# Side-chain requirements of a nanobody directed at a double-stranded RNA-binding domain

The target is a DRBM domain of interferon-inducible double-stranded RNA-dependent protein kinase activator A homolog B, from Xenopus laevis. The binder is a nanobody of 126 residues.

Target sequence: TPIQLLHEFGTKTGNHPVYTLEKAEGQAHNPSFTFRLVIGDITSLGEGPSKKTPKQKAAEFALNILRG

Starting binder sequence: QVQLVESGGGLVQAGGSLRLSCAASGRTISNYVVGWYRQAPGKQRELVAAINSENTTAYGDFVKGRFTISRGNAKNTVYLQMNSLSVEDTAVYYCAAGDERTYDYYRGGEAGYKYWGQGTQVTVSS

The two are predicted to dock like this:
Amino acid sequence: TPIQLLHEFGTKTGNHPVYTLEKAEGQAHNPSFTFRLVIGDITSLGEGPSKKTPKQKAAEFALNILRG
Amino acid sequence: QVQLVESGGGLVQAGGSLRLSCAASGRTISNYVVGWYRQAPGKQRELVAAINSENTTAYGDFVKGRFTISRGNAKNTVYLQMNSLSVEDTAVYYCAAGDERTYDYYRGGEAGYKYWGQGTQVTVSS
């Protein structure tokens, strides 16, 4: 998964990811969560209807940026 | 082919705000990764902000929450709202876009962007 890959990246490089719940909003039947990921000199923000999806989105985008 | 045209740059006092626009023509860029990069004289070009097709965003650490990247309603314009500007933000700002397939395949950095705008100058005076 992108989260596991980013953890492994952190272990190899010393730049460890830090995830923070930035925002939780919306109605109970249609919630929206925003997670903030900080790793190295990159901050990534992912959104989704559960807490798991936005973490994965933020991690994937950050990983793509870091690998370049 | 896609052409990108930046606008909204100019001279602004420190503490002020600017909204940069990146308008695409030729094709719809809703499925593209779009990024803003900046380059000041004597410095390397650096990532300011990027947004992918799922509206996941990323920012360079120097942004510190001051800038926000977003897509317009028609999804063929991307904006950079820049608040709390300082002299250190003075640079040429470039809009860049790449197909999400190509972007992911080629490591996601600057090399993943196929199309680049001409740049717009932002000058922040003290």
């Amino acid at each position: 998964t992108p989260i596991q890959l980013l953890h492994e990246f952190g272990t190899k490089t010393g730049n460890h990811p830090v995830y923070t719940l930035e925002k939780a909003e919306g109605q109970a039947h249609n919630p929206s969560f925003t997670f903030r990921l900080v790793i190295g000199d990159i901050t990534s923000l992912g959104e989704g209807p559960s807490k798991k999806t936005p973490k994965q989105k933020a991690a994937e985008f950050a990983l793509n940026i870091l690998r370049g | 082919q896609v052409q990108l045209v930046e606008s909204g740059g100019g001279l602004v006092q420190a503490g002020g705000s600017l909204r940069l626009s990146c308008a695409a023509s030729g094709r719809t860029i809703s499925n593209y990764v779009v990024g803003w990069y900046r380059q000041a004289p004597g410095k390397q070009r650096e990532l300011v902000a990027a947004i992918n097709s799922e509206n996941t965003t990323a920012y360079g650490d120097f942004v510190k929450g001051r800038f926000t990247i977003s897509r317009g309603n028609a999804k063929n314009t991307v904006y950079l709202q820049m608040n709390s500007l300082s002299v250190e933000d003075t640079a040429v700002y470039y809009c860049a876009a790449g197909d999400e397939r190509t972007y992911d395949y080629y490591r996601g950095g600057e090399a993943g962007y196929k199309y680049w705008g001409q740049g717009t100058q932002v000058t922040v005076s003290s």

Residues are numbered sequentially along each chain, without an antibody numbering scheme. The site comprises a target strand, Ile42 to Gly46, and a helical face bearing Lys57, Phe61, Asn64, Ile65 and Arg67, with Asp41 and Gly68 in adjoining loops. In the starting design, binder residues Thr57, Tyr59 and Asp61 form main-chain hydrogen bonds with target Leu45, Thr43 and Asp41, respectively. Binder Val33, Ala50, Asn52, Thr56 and Ala58 surround target Phe61, framework Leu47 rests against target Ile65, and CDR3 reaches the end of the helix.

All structures and outcomes here come from computational prediction, and none has been measured. Each variant is built from, and compared with, the best design so far, termed the current lead.

## 1. Variant Y106G

The outcome of Y106G is a predicted gain in binding. Neither tyrosine nor glycine at this CDR3 position makes lasting contact with the target, so direct contacts do not explain the gain. Removing the ring and freeing the backbone may let the loop settle more favorably. The variant becomes the current lead, and Gly106 is carried forward.

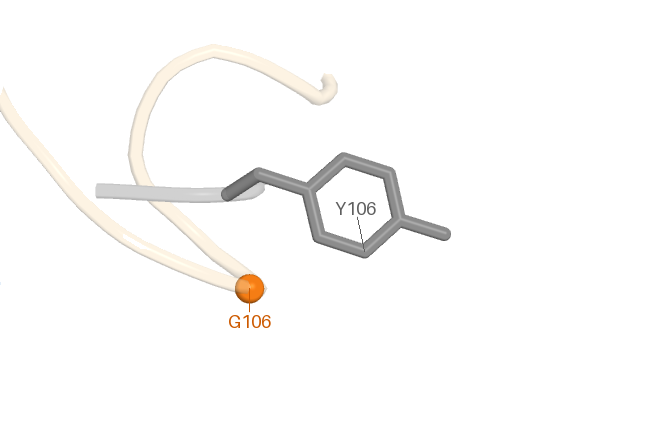
The Y106G change, with the old side chain in gray and the new residue in orange; target residues, blue in close-ups, are too distant to appear here. The close-ups each come from a single predicted structure, whose polar contacts are dashed; the discussion ignores those that don't recur across predictions.

## 2. Variant A50H/I51V/T57W

A50H/I51V/T57W seems to hurt predicted binding severely. In the current lead, CDR2 residue Ala50 lies against target Phe61, which Ile51 only grazes, while Thr57 hydrogen-bonds to target Ser44 and Leu45. The variant cannot be placed reliably on the target. Histidine may crowd Phe61, and tryptophan may disturb the strand pairing, but the effects cannot be separated.

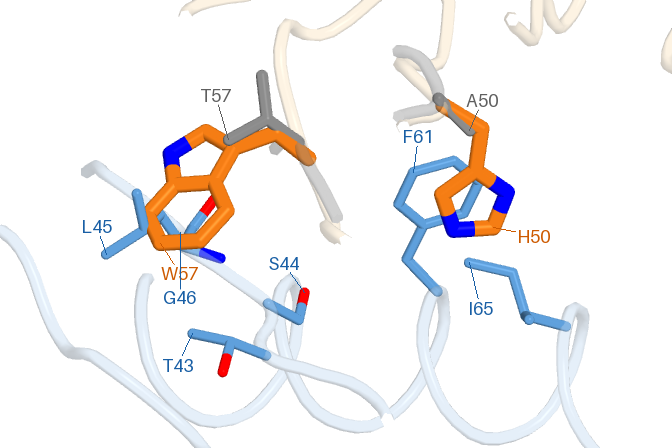
T57W and A50H laid onto the earlier pose, beside target Thr43 to Gly46, Phe61 and Ile65.

## 3. Variant G108L

Binding after G108L is predicted to be worse than that of the current lead. Gly108 in CDR3 only brushes target Asn64 and Gly68, whereas leucine packs against Asn64 and shares a main-chain hydrogen bond with it. Binder Tyr59 also gains contact with target Leu45. These additions do not account for the loss, and the change is set aside.

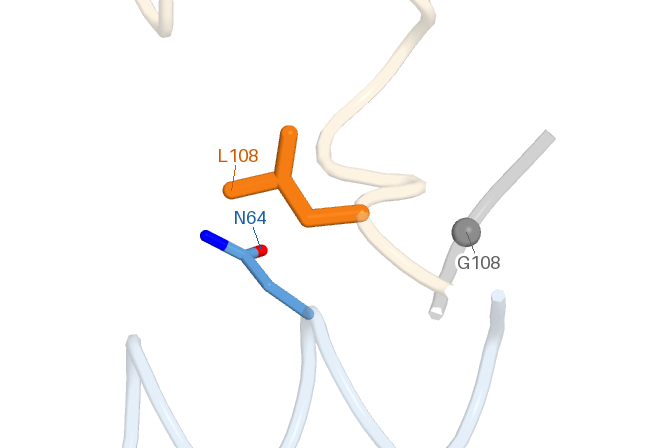
G108L beside target Asn64, with the old binder laid onto the new pose.

## 4. Variant R101K/D104E/G108L

The outcome of R101K/D104E/G108L is a computed loss of binding. Within CDR3, position 101 has no stable target contact in either form, and Leu108 again engages target Asn64. Binder Asp104 hydrogen-bonds to and packs against Asn64, but glutamate, longer by a methylene, does neither. That may contribute, although G108L is unfavorable on its own. New packing of binder Arg107 against target Gly68 does not compensate.

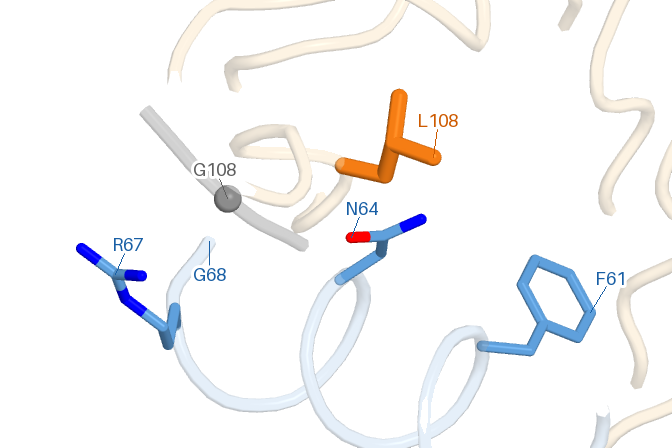
G108L in this variant, with target Phe61, Asn64, Arg67 and Gly68.

## 5. Variant T56A

T56A appears to weaken modelled binding. Thr56 in CDR2 lies against target Phe61. Alanine keeps that contact and adds target Lys57, while binder Tyr59 meets target Leu45, so no missing partner explains the result. The branched threonine may simply fill the space beside the aromatic ring better than a lone methyl group.

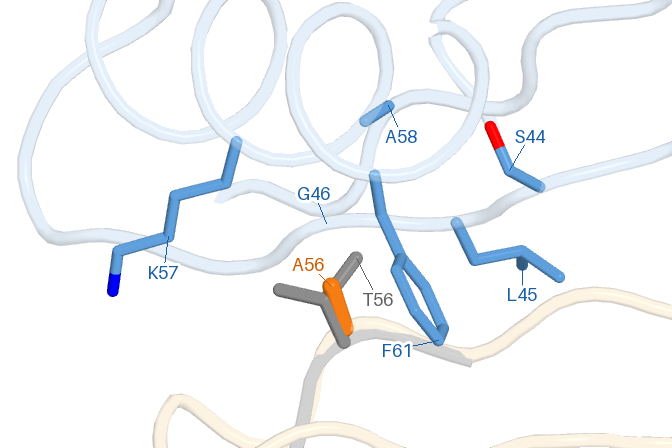
T56A among target Ser44 to Gly46, Lys57, Ala58 and Phe61.

## 6. Variant T56N

Binding after T56N is predicted to be far worse than that of the current lead. The threonine contact with target Phe61 gives way to a complex with no dependable geometry. Asparagine lacks threonine's methyl group and carries a polar amide farther from the backbone, which plausibly fits poorly between the target strand and helix.

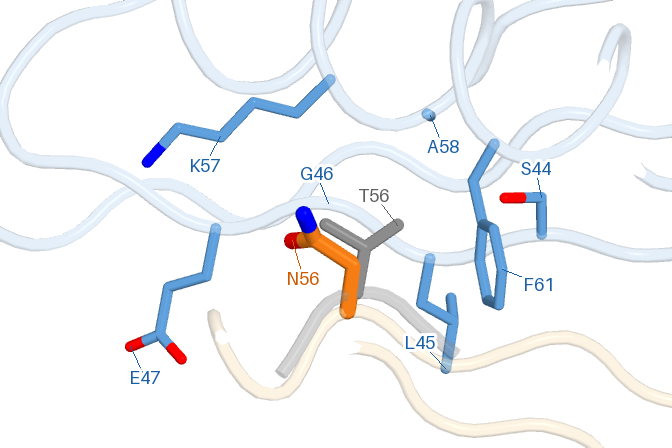
T56N with target Ser44 to Glu47, Lys57, Ala58 and Phe61.

## 7. Variant T56Q

The outcome of T56Q is a large predicted loss of binding, again without a trustworthy pose from which to read contacts. A longer, more flexible amide is thus no remedy. Since alanine costs less than either amide, the space beside target Phe61 seems to tolerate a smaller side chain better than a longer polar one. Thr56 is retained.

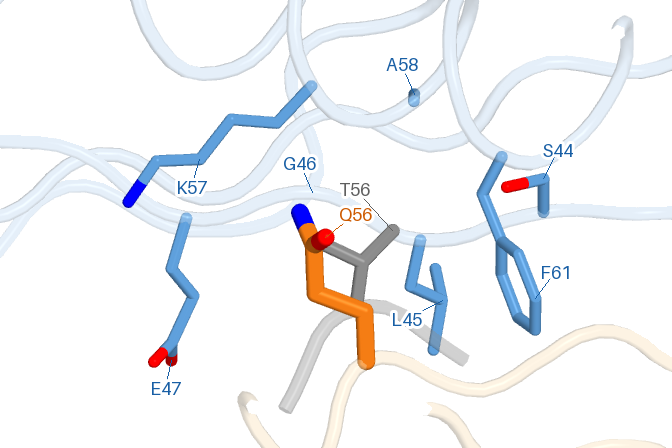
T56Q with target Ser44 to Glu47, Lys57, Ala58 and Phe61.

## 8. Variant V33T/Y105G/G108L

V33T/Y105G/G108L seems neutral for predicted binding. Threonine at CDR1 position 33 resembles valine in shape and preserves the packing on target Phe61. Binder position 105 has no persistent contact before or after. Leu108 touches target Phe61 and Asn64 and bonds to the Asn64 backbone, and binder Arg107 gains packing on target Arg67. Because G108L alone is unfavorable, one or both accompanying changes appear to offset it. The current lead is unchanged.

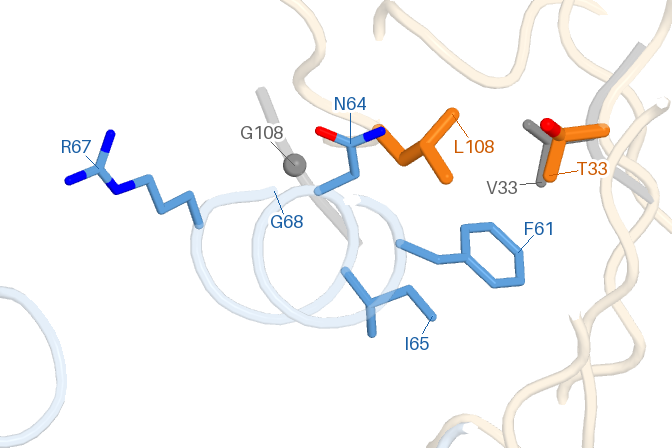
G108L and V33T with target Phe61, Asn64, Ile65, Arg67 and Gly68.

## 9. Variant N52E/E54L/Y59H

Computed binding after N52E/E54L/Y59H falls far below that of the current lead. Before these CDR2 changes, Asn52 rests on target Phe61, Glu54 skims target Lys57, and Tyr59 pairs with the backbone of target Thr43. Afterwards the binder has no well-defined placement. A carboxylate beside Phe61, the removal of a negative charge near Lys57 and a smaller ring along the strand are all possible causes.

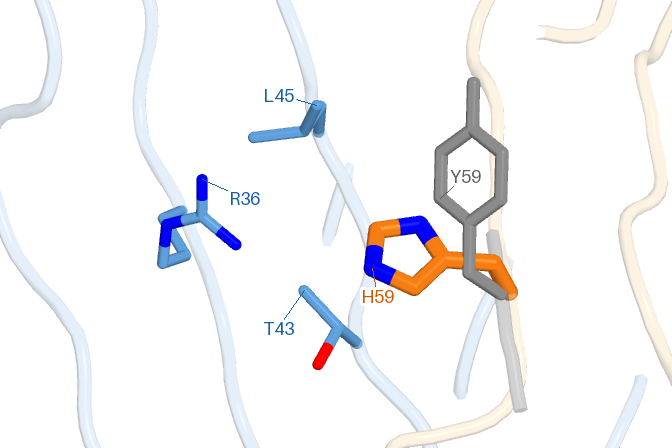
Y59H beside target Arg36, Thr43 and Leu45.

## 10. Variant A50S/A58L/G109P

The outcome of A50S/A58L/G109P is a large loss of modelled binding. Ser50 keeps the alanine's contact with target Phe61. Binder Ala58 sits against target Ser44 and Phe61, and leucine additionally reaches Ile42, Ala62 and Ile65. In CDR3, Pro109 loses the glycine's slight contact with target Asn64 and Ile65. The pose also shifts, so the leucine's wider reach may reflect displacement of the binder, although the serine or the rigid proline could also be responsible.

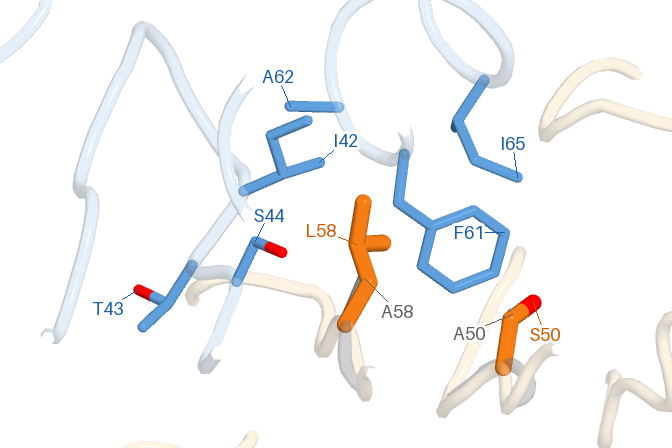
A58L and A50S with target Ile42 to Ser44, Phe61, Ala62 and Ile65.

## 11. Variant A50D

A50D appears to damage predicted binding greatly, leaving no credible pose. Alanine offers a small nonpolar surface to target Phe61. Aspartate would put a larger, charged group against that ring, probably at a high cost in lost hydration. All the tested replacements of Ala50 occur in much poorer variants, but only this one isolates the position.

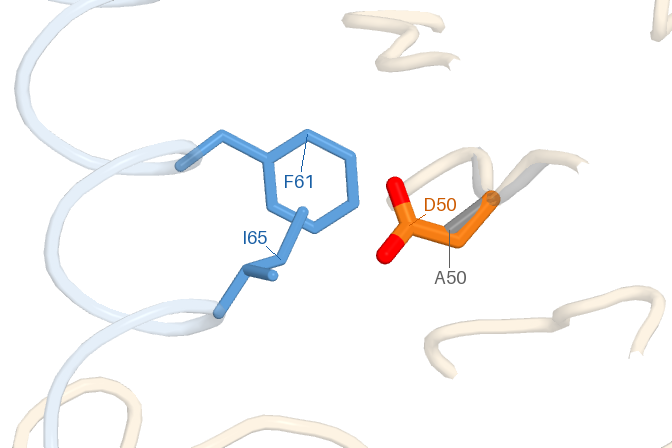
A50D laid onto the earlier pose, next to target Phe61 and Ile65.

## 12. Variant N55I/T56S/G108S

Binding after N55I/T56S/G108S is expected to be weaker than that of the current lead. Ile55 loses the asparagine's glancing contact with target Leu45, and Ser108 loses the glycine's with target Asn64 and Gly68. Ser56 still meets target Phe61 but lacks threonine's methyl group. In CDR3, Tyr105, Gly106 and Arg107 acquire contacts with target Asn64, Ile65 and Asp41, respectively, which suggests a rearranged loop. No single change can be blamed.

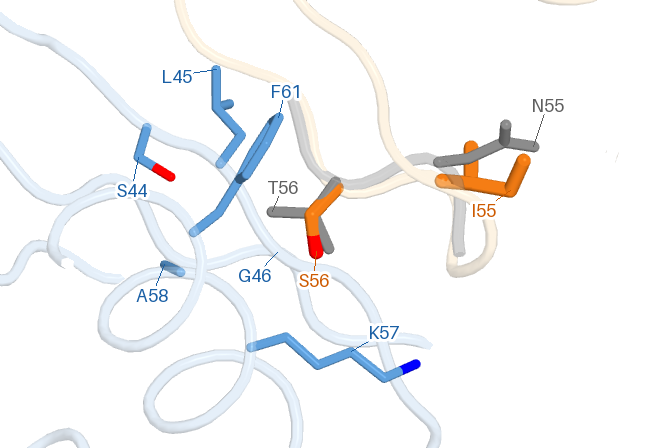
T56S and N55I with target Ser44 to Gly46, Lys57, Ala58 and Phe61.

## 13. Variant R101K/G108L/A111K

The outcome of R101K/G108L/A111K is a predicted loss of binding. CDR3 positions 101 and 111 hold no stable target contact in either design. Leu108 packs against target Asn64, here without the main-chain hydrogen bond, and binder Tyr105 gains contact with target Glu60. The result resembles that of G108L alone, so the lysines provide no evident rescue.

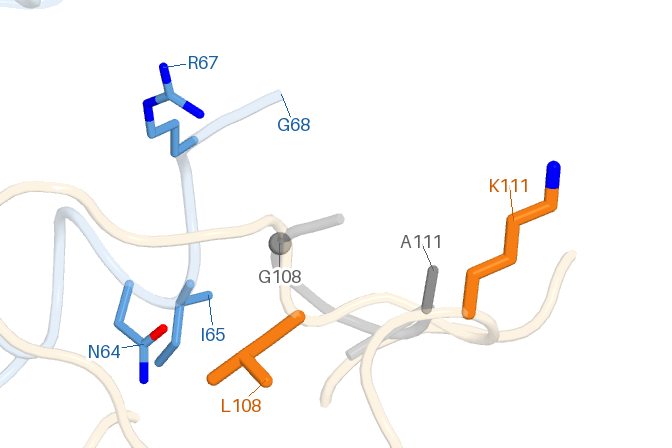
G108L and A111K with target Asn64, Ile65, Arg67 and Gly68.

## 14. Variant I51A/N52S/N55D

I51A/N52S/N55D seems to reduce computed binding. CDR2 position 51 remains marginal to target Phe61, Ser52 keeps the asparagine's packing on that ring, and Asp55 loses a faint contact with target Leu45. These small differences explain little. Isoleucine at this position usually faces the nanobody's core, so shortening it may loosen the support beneath CDR2.

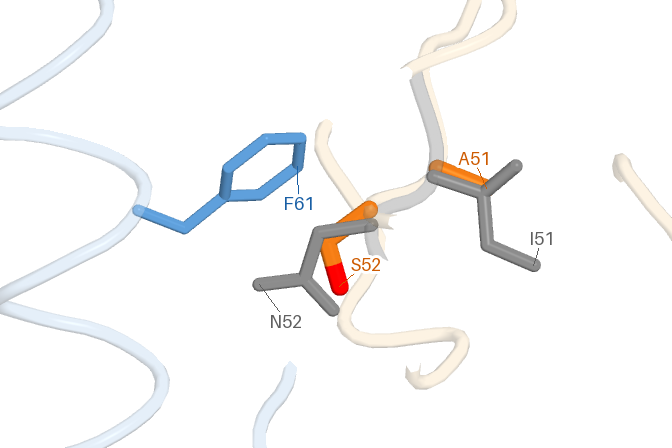
N52S and I51A beside target Phe61.

## 15. Variant G108V

Predicted binding after G108V is on par with that of the current lead. Valine exchanges glycine's light contacts with target Asn64 and Gly68 for similarly light ones with Ile65 and Gly68. The position therefore seems not to require glycine, but a nonpolar side chain alone brings no advantage. The change is not kept.

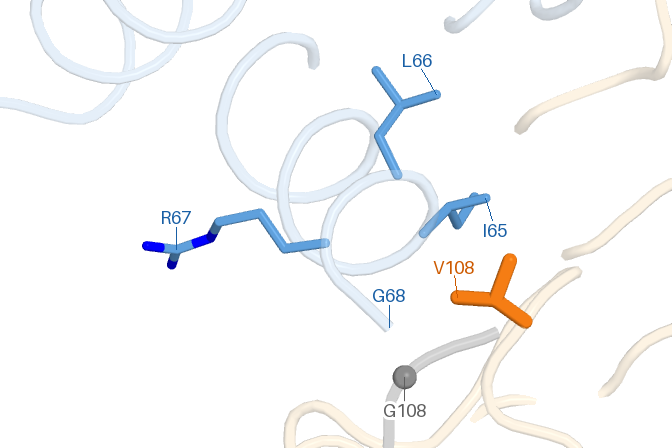
G108V with target Ile65 to Gly68, the old binder laid onto the new pose.

## 16. Variant V33T/G108L/A111R

The outcome of V33T/G108L/A111R is a gain in predicted binding. Thr33 maintains valine's contact with target Phe61. Where glycine scarcely meets the target, Leu108 bonds to the Asn64 backbone and packs against both Asn64 and Ile65, the latter a suitable aliphatic partner. Arg111, like the alanine it replaces, has no consistent target contact.

Leu108 avoids a loss only in variants that also carry Thr33, which suggests cooperation, although neither V33T nor A111R is tested alone. All three changes are carried forward in the new current lead.

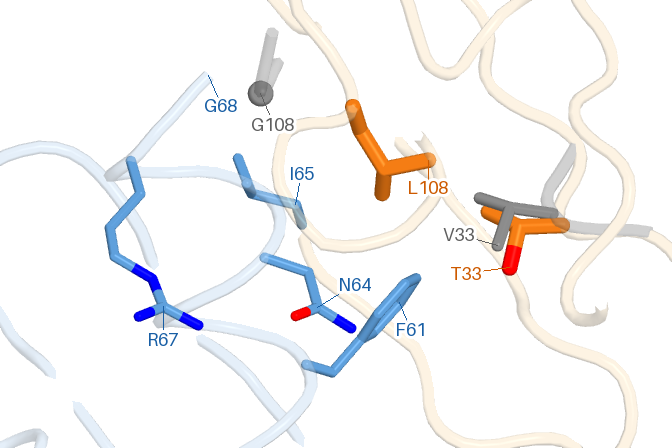
G108L and V33T in this variant, with target Phe61, Asn64, Ile65, Arg67 and Gly68.

## 17. Variant T56S/Y105R/L108V

T56S/Y105R/L108V seems to hurt modelled binding badly. Ser56 keeps target Phe61 but loses Lys57, whereas Val108 retains the leucine's contacts with target Asn64 and Ile65. Tyr105 lightly touches target Phe61 and Asn64, and its arginine replacement grazes Asn64 and Arg67. Binder Gly106 gains a hydrogen bond to Asn64, but binder Arg107 now has its charge close to that of target Arg67. Repulsion and poorer packing at position 56 are plausible causes, neither of them isolated. The changes are discarded.

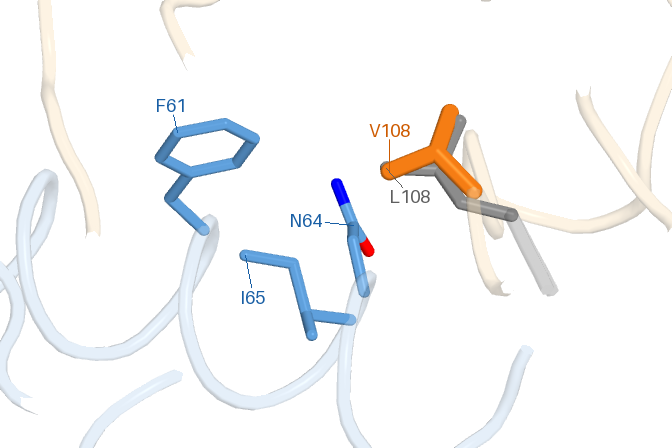
L108V with target Phe61, Asn64 and Ile65.

## The resulting design and the preferences of the site

The best design overall is variant 16, which carries V33T/Y106G/G108L/A111R relative to the start. Its predicted binding is far better than that of the starting design, and its interface is modelled with moderate confidence.

Final binder sequence: QVQLVESGGGLVQAGGSLRLSCAASGRTISNYTVGWYRQAPGKQRELVAAINSENTTAYGDFVKGRFTISRGNAKNTVYLQMNSLSVEDTAVYYCAAGDERTYDYGRLGERGYKYWGQGTQVTVSS

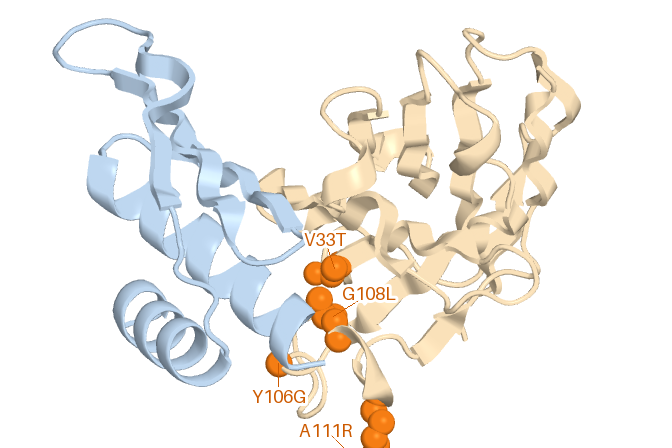
The final complex, with the target in pale blue, the binder in pale orange and the side chains that differ from the start as orange spheres.

The predictions favor a close-fitting pocket of compact, uncharged side chains around target Phe61, formed by binder Thr33, Ala50, Asn52, Thr56 and Ala58. The clearest preferences are for alanine over aspartate at 50 and for threonine over alanine or either amide at 56. Evidence against bulk at 57 and 58 comes only from combined changes. The favored pose also preserves the main-chain pairing of binder Thr57, Tyr59 and Asp61 with target Leu45, Thr43 and Asp41, and the nonpolar contact of binder Leu47 with target Ile65.

In CDR3, the predictions favor glycine over tyrosine at 106 and retain Arg107 against target Arg67. Leucine at 108, against target Asn64 and Ile65, is favored in combination with Thr33 and Arg111, but not alone. The predictions argue against charge or extra bulk in the Phe61 pocket and, more tentatively, against added positive charge near target Arg67.